Substitutions in a nanobody directed at an amidotransferase domain

A phenylalanine stands out on one helix of the target, between two glycines that lie a turn apart and leave the backbone exposed. The target is an Asn/Gln amidotransferase domain-containing protein from Pentapetalae, possibly a single domain of it, and the binder is a nanobody. All structures and changes in binding described here come from computation, not from measurement.

Target sequence: MILNLNPQELAELIASIKGGTISGKIGKEILFELIAKGGTVKGLIEEKNLVQIVDPAEIEKMVDKVLTENPKQLEQFRAGKTKIQGFFAGQVMKISKGKANPGLLNKILQQKLNATS

Starting nanobody: QVQLQESGGGLVQAGGSLRLSCAASRSSISDSQVNWYRQPPGMQRELVATIFSNGEGYYADSVKGRFTISRDRARNTVYLQMNSLKPEDTGVYYCNALVLDPRTKLVNDYWGQGTQVTVSS

Predicted complex (target, then binder):
Amino acid sequence: MILNLNPQELAELIASIKGGTISGKIGKEILFELIAKGGTVKGLIEEKNLVQIVDPAEIEKMVDKVLTENPKQLEQFRAGKTKIQGFFAGQVMKISKGKANPGLLNKILQQKLNATS
Amino acid sequence: QVQLQESGGGLVQAGGSLRLSCAASRSSISDSQVNWYRQPPGMQRELVATIFSNGEGYYADSVKGRFTISRDRARNTVYLQMNSLKPEDTGVYYCNALVLDPRTKLVNDYWGQGTQVTVSS
Repeated sequence: MILNLNPQELAELIASIKGGTISGKIGKEILFELIAKGGTVKGLIEEKNLVQIVDPAEIEKMVDKVLTENPKQLEQFRAGKTKIQGFFAGQVMKISKGKANPGLLNKILQQKLNATS
Repeated sequence: QVQLQESGGGLVQAGGSLRLSCAASRSSISDSQVNWYRQPPGMQRELVATIFSNGEGYYADSVKGRFTISRDRARNTVYLQMNSLKPEDTGVYYCNALVLDPRTKLVNDYWGQGTQVTVSS
């Protein structure tokens, strides 16, 4: 099997992960595709519709759903167990199938949890 | 009831690498969110990296691109690979797991005892 990875595309893949365009998990999938078939990182992202969800309104809807569906854990948070904020982030990652941007997700989640009490 | 144990810390020169391990016992953390925190000397504990239950990683800006969090489900262990270490990375590194009790639906947070990382210039 011929390997088709060039340094410029590897650098572009790393930049796309660091910039939040794609997740690390999606980046691994793209890397395997680049090795197997060649192409460009940008082309594969577009072809496979692998862009992270970065629209704050879309993420907010998912956060609202997760908070509504997990009232016991929200009660734990309100009672002072604030380290479980990560549980809600994990639930949003689950329903978004890994596509929600984790940094933006955590920011919105903090805002929602601080505002709703 | 999860018990966590960190290992892999030590003294390393700037630019070096270390791999930390967080081994869990008494219960599985394979489907749990796991976080790495660090406490620099004289400072508050800060979040460094997270691995979500779906395998996605999140990193603080100060370590993004240098650290990689990963999970070995068979060994019930989470790793933090730390490359290009800087003196600013010095501190006690703590593993934290968020475990859902499926019966009560309550989330419990568990902590290891910490492992010292010292990066010399």

Numbering is sequential along each chain rather than by an antibody scheme, and substitutions are always in the binder. At the outset, its CDR2 lies against the target helix bearing G90 and M93. Its CDR3 makes backbone hydrogen bonds to target K72, Q73 and Q76, packs against I84 and F87, and forms a salt bridge with K81.

The first step changes T to L at position 50, a CDR2 residue with no steady target contact. When this is introduced, predicted binding improves, and the variant becomes the current lead. The leucine only grazes target G90, but the pose shifts: binder F52 trades M93 for K94, and binder L98 reaches F87. A larger nonpolar side chain may seat the binder better against the helix.

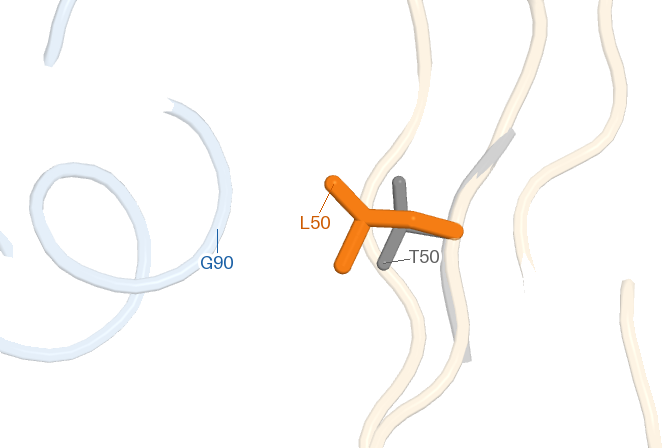
T to L at position 50 near target G90, with the old binder laid onto the new pose, the old side chain gray, the new one orange and the target blue. Only one of the repeated predictions is pictured each time, with dashes for its possible hydrogen bonds; the text counts only contacts that most of the models share.

The next step changes F to Y at position 52, which packs on target G90 and K94, and L to M at position 106 in CDR3, which rests on Q76. Given both, the binder will likely bind far worse, and they are dropped. No reliable pose emerges. The tyrosine hydroxyl may fit poorly against the helix, though the methionine could also be responsible.

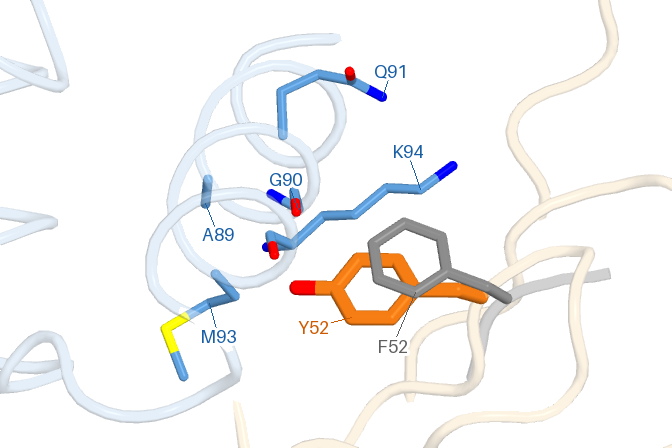
F to Y at position 52, laid onto the earlier pose, with target G90, M93 and K94.

In CDR3, N to T at position 108 is paired with D to A at position 109. The asparagine brushes target K81, while the aspartate forms a salt bridge with it and packs on K83 and I84. Swapping these in leaves a much weaker predicted binder, so the lead stands. The complex cannot be modelled confidently, plausibly because an acid is lost beside the lysines.

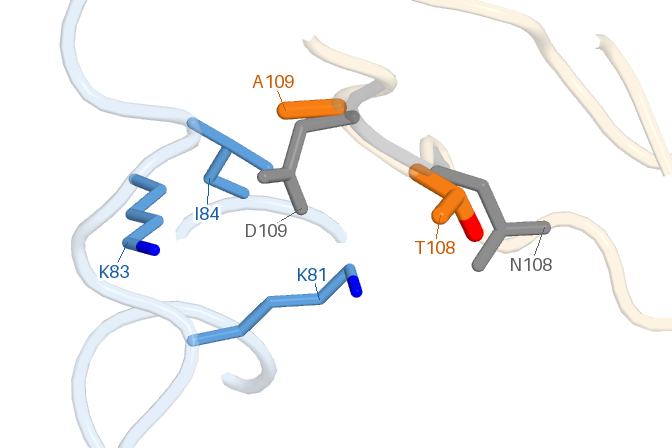
N to T at position 108 and D to A at position 109, laid onto the earlier pose, with target K81, K83 and I84.

Next come Y to H at position 59 in CDR2 and N to D at position 108, where the old residues lightly touch target P102 and K81, respectively. The variant's computed affinity is higher, and both are carried forward. The histidine remains marginal, whereas the aspartate forms a salt bridge with K81. Charge pairing is the likelier explanation, although neither substitution is tested alone.

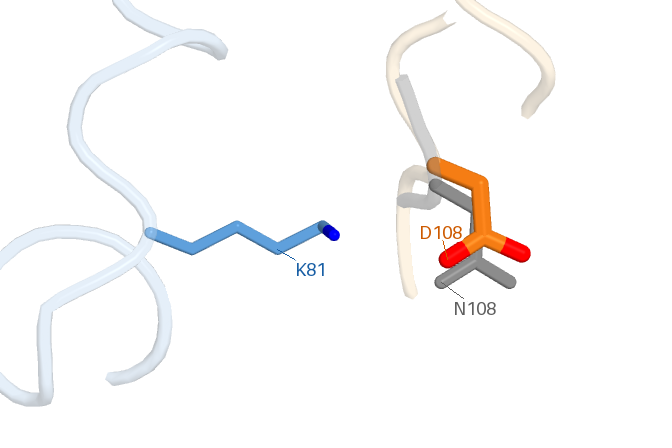
N to D at position 108, with target K81.

The following step changes Q to I at position 33 in CDR1 and L to W at position 98 in CDR3. The glutamine hydrogen-bonds to the backbone of target G86, and the leucine packs on G86 and F87. The predicted effect is strongly unfavorable, and the pair is discarded. The pose becomes uncertain: isoleucine cannot make the side-chain hydrogen bond, and tryptophan may be too bulky.

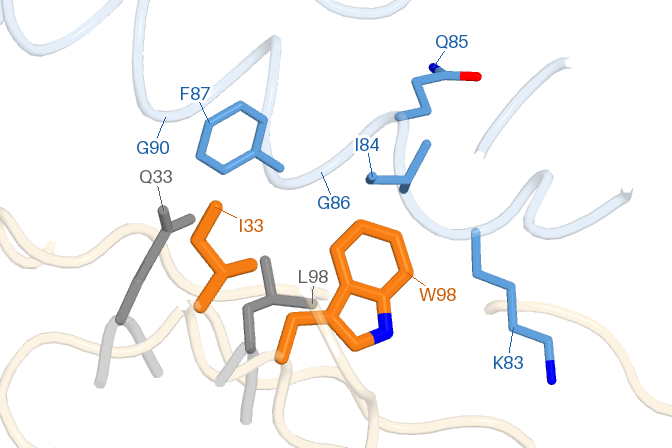
Q to I at position 33 and L to W at position 98, with target G86 and F87.

F to L at position 52, against target G90 and K94, is then combined with T to S at position 104, whose backbone bonds to K72. With these introduced, modelled binding improves, giving a new lead. Both positions keep their partners, so the contacts do not explain the gain, though leucine may fit the helix more easily than a rigid ring.

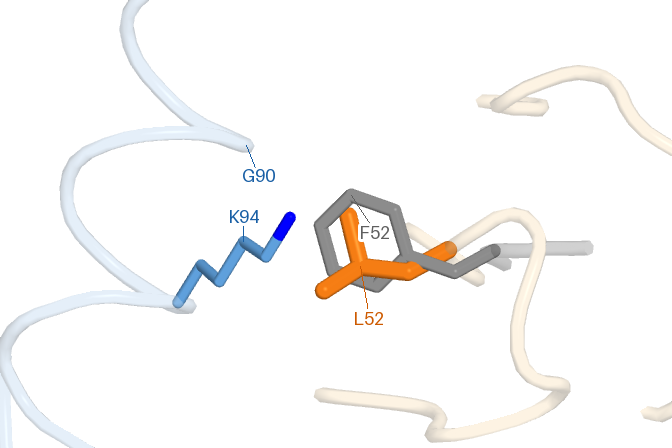
F to L at position 52, with target G90 and K94.

Another CDR3 step changes N to R at position 96, which skims target K83, and D to F at position 108, the partner of K81. The binder is then expected to bind far worse, and neither is kept. No dependable pose is found. Adding a positive charge and removing a negative one probably both work against this lysine-bearing loop.

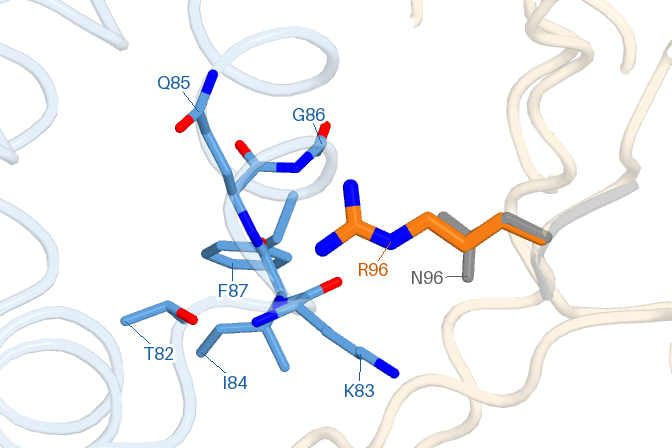
N to R at position 96, laid onto the earlier pose, with target K83 and its neighbors.

L to V at position 50 accompanies S to L at position 104. The old leucine by now packs on target A89 and G90, and the serine's backbone bonds to K72. The swap leaves a weaker predicted binder and is set aside. Position 104 keeps its bond, but the valine has no steady contact, suggesting that it is too short to reach the helix.

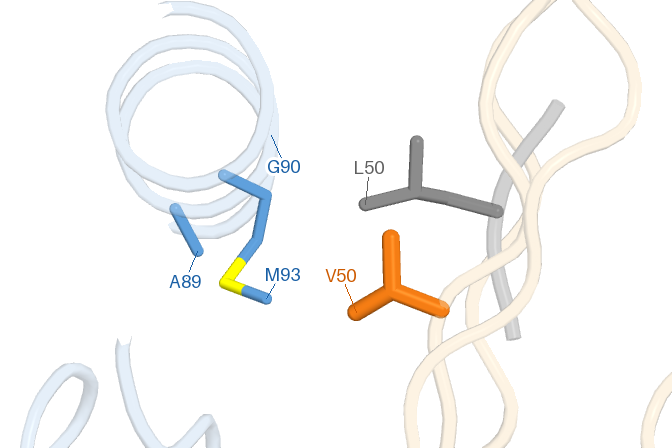
L to V at position 50, with target A89, G90 and M93.

The next step changes Y to P at position 58 in CDR2, which packs on target M93 and G98, and S back to T at position 104, bonded to K72. Predicted affinity is higher, and this variant becomes the current lead. The threonine retains the bond and the proline makes no lasting contact, but binder L50 now reaches M93. Removing the ring may let the helix settle against that leucine.

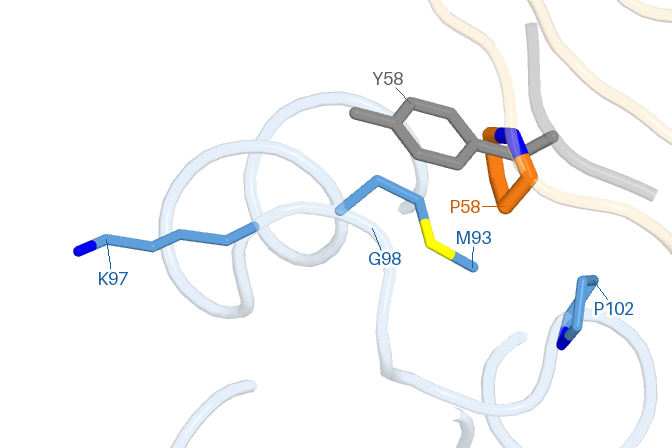
Y to P at position 58, with target M93, K97, G98 and P102.

L to F at position 52 is then made alone, replacing the leucine on target G90 and K94. The computed effect is strongly unfavorable, so leucine stays. Phenylalanine keeps those partners and adds M93, which shows that more contact need not mean a better fit. This isolated comparison suggests that leucine also contributed to the earlier gain.

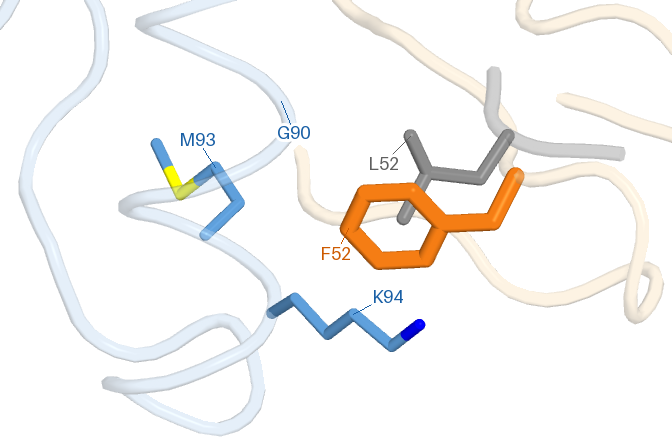
L to F at position 52, with target G90, M93 and K94.

In CDR3, L to I at position 98, on target G86 and F87, joins L to F at position 100, which grazes Q73. When both are introduced, predicted binding is greatly weakened, and the lead is unchanged. The pose shifts, with isoleucine only brushing K83, I84 and F87, and phenylalanine brushing Q73 and F87. Branching nearer the backbone at position 98 may spoil the packing.

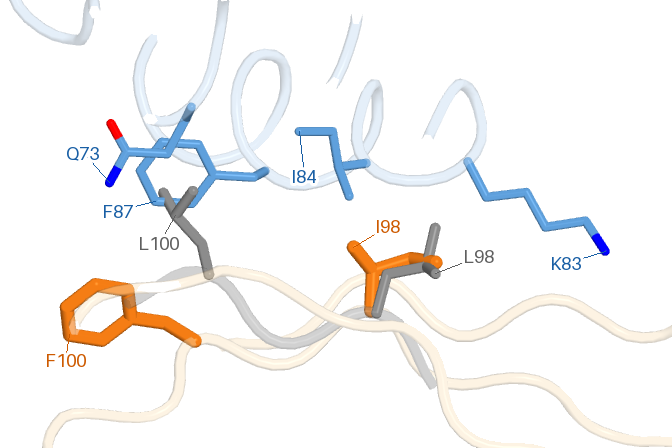
L to I at position 98 and L to F at position 100, with the old binder laid onto the new pose, beside target Q73, K83, I84 and F87.

L to I at position 52, on target G90 and K94, is paired with L to R at position 106, on Q76. Given these, the binder will likely bind much worse, and they are dropped. The new residues keep the same partners, but binder L47 leaves P102 and binder T104 loses its bond to K72. The disturbance seems to spread, and either substitution could cause it.

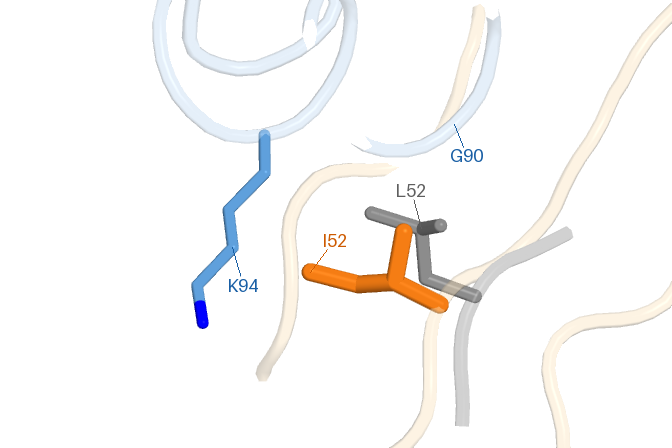
L to I at position 52, with target G90 and K94.

P to I at position 58, which has no steady contact, comes with D to W at position 108, the partner of target K81. The swap gives a far weaker predicted binder and is not retained. Its placement is uncertain, and loss of the salt bridge is a plausible cause.

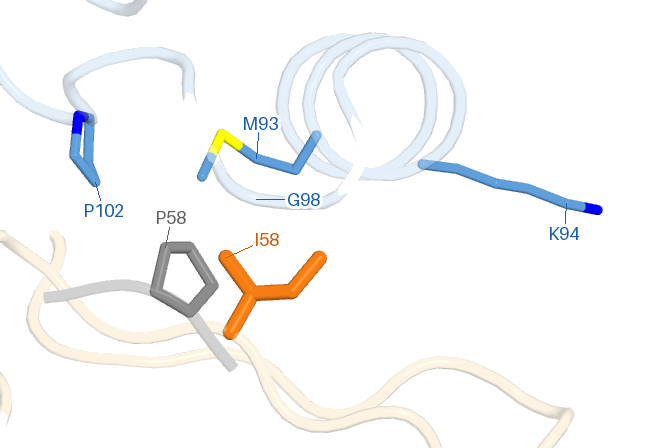
P to I at position 58, with target M93, K94, G98 and P102.

Next are T to Y at position 104, bonded to target K72, and D to Y at position 108, paired with K81. Computed affinity is far lower, so the lead stands. Again no trustworthy pose results when an aromatic replaces this aspartate, although the tyrosine at position 104 may contribute.

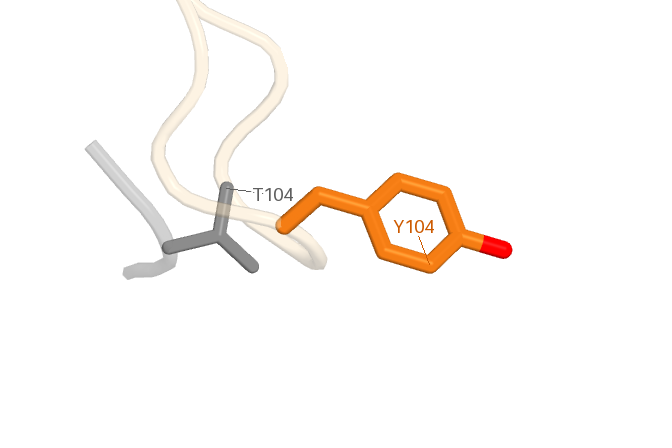
T to Y at position 104, laid onto the earlier pose, with no target residue close enough to be drawn.

Another step changes L to N at position 98, on target G86 and F87, and L to P at position 100, in slight contact with Q73. The predicted effect is unfavorable, and both are discarded. Asparagine keeps the packing partners and hydrogen-bonds to the F87 backbone, while proline has no steady contact. The new bond may not repay burying a polar group, or proline may strain the loop.

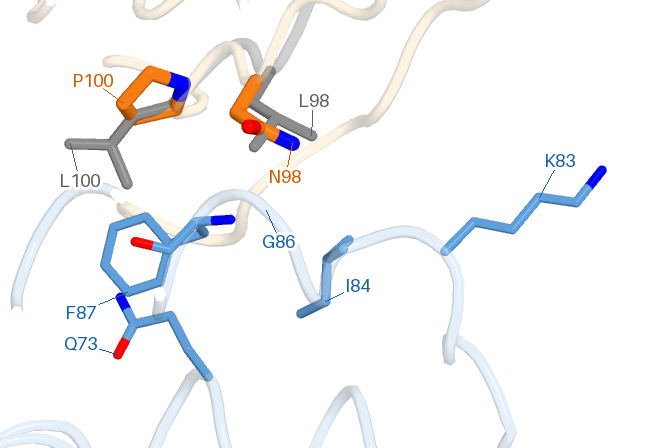
L to N at position 98 and L to P at position 100, with target Q73, G86 and F87.

L to K at position 52, against target G90 and K94, is combined with L to T at position 106, against Q76. With these introduced, modelled binding is severely weakened, and neither is kept. No convincing pose remains. Repulsion between the new lysine and K94 is possible, as is poorer packing by the short threonine.

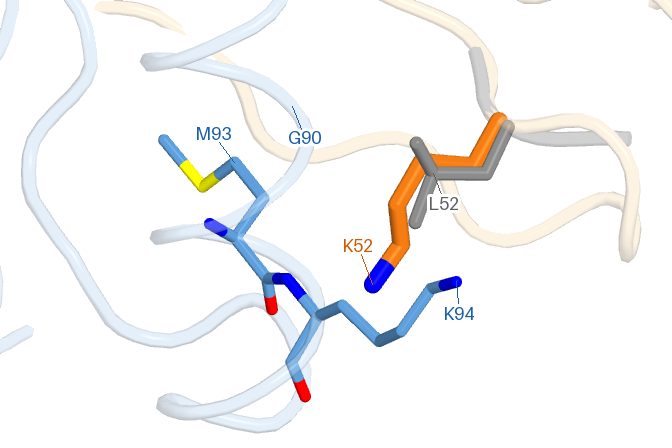
L to K at position 52, laid onto the earlier pose, with target G90, M93 and K94.

The same leucines, on target G90 and K94 and on Q76, next undergo L to A at position 52 and L to R at position 106. The binder is expected to bind far worse, leaving the lead in place. The pose shifts, alanine retains only K94, and arginine stays on Q76. Binder T104 again loses its bond to K72, hinting that the arginine common to both variants unsettles CDR3.

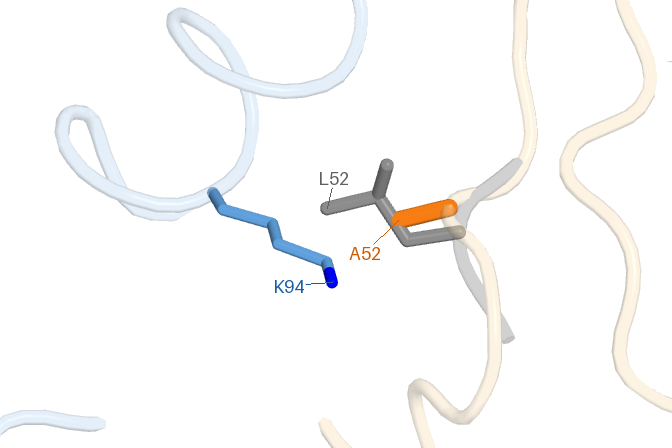
L to A at position 52, with the old binder laid onto the new pose, beside target K94.

V to R at position 107 is paired with D to I at position 109. The valine bonds through its backbone to target Q76 and packs on I84 and F87, while the aspartate pairs with K81 and packs on K83 and I84. Swapping these in leaves a much weaker predicted binder, which is discarded. The pose is unresolved, probably because a charge enters a hydrophobic patch as the lysine loses an acidic partner.

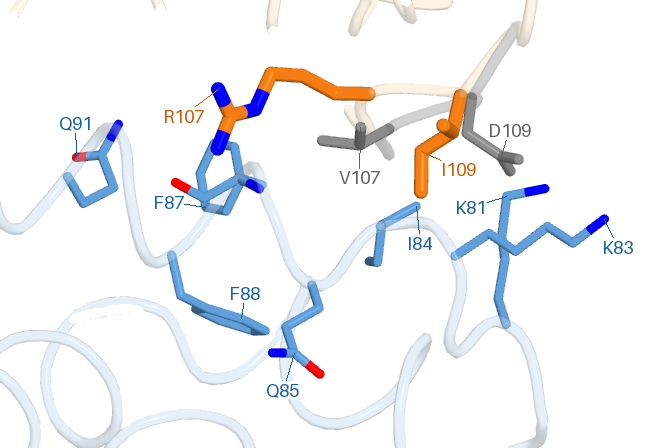
V to R at position 107 and D to I at position 109, laid onto the earlier pose, with target K81, K83, I84 and F87.

The best design is the lead from the ninth step, which has a confidently modelled interface and is predicted to bind far better than the start. It carries leucine at positions 50 and 52, proline at 58, histidine at 59 and aspartate at 108.

Final nanobody: QVQLQESGGGLVQAGGSLRLSCAASRSSISDSQVNWYRQPPGMQRELVALILSNGEGPHADSVKGRFTISRDRARNTVYLQMNSLKPEDTGVYYCNALVLDPRTKLVDDYWGQGTQVTVSS

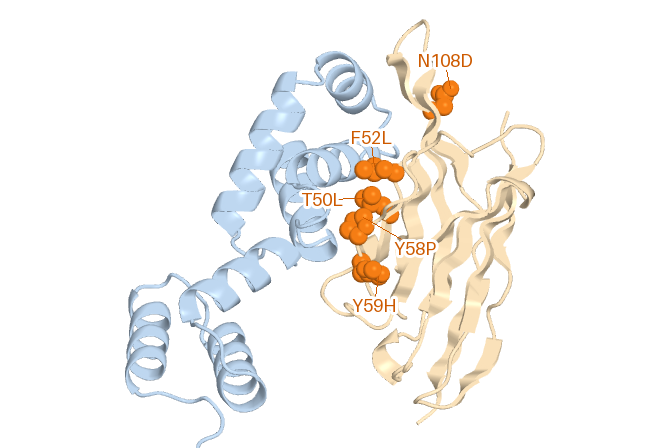
The final complex, with the target pale blue, the binder pale orange and the side chains that differ from the start as orange spheres.

Against this target, the predictions favor leucines along the glycine-bearing helix: at binder position 50 over A89, G90 and M93, at 52 over G90 and K94, and at 98 over G86 and F87. They also favor aspartates at 108 and 109 facing target K81. The best design retains glutamine at 33 for the G86 backbone, valine at 107 for I84 and F87, and leucine at 106 within the CDR3 stretch whose backbone bonds to K72, Q73 and Q76. Position 58 appears to need no contact of its own. The predictions disfavor aromatics at 52 and 98, shorter side chains at 50, loss of either aspartate, and positive charge near the target's lysines. Most of these preferences are inferred from paired substitutions, and only the leucines at 50 and 52 are supported by single ones.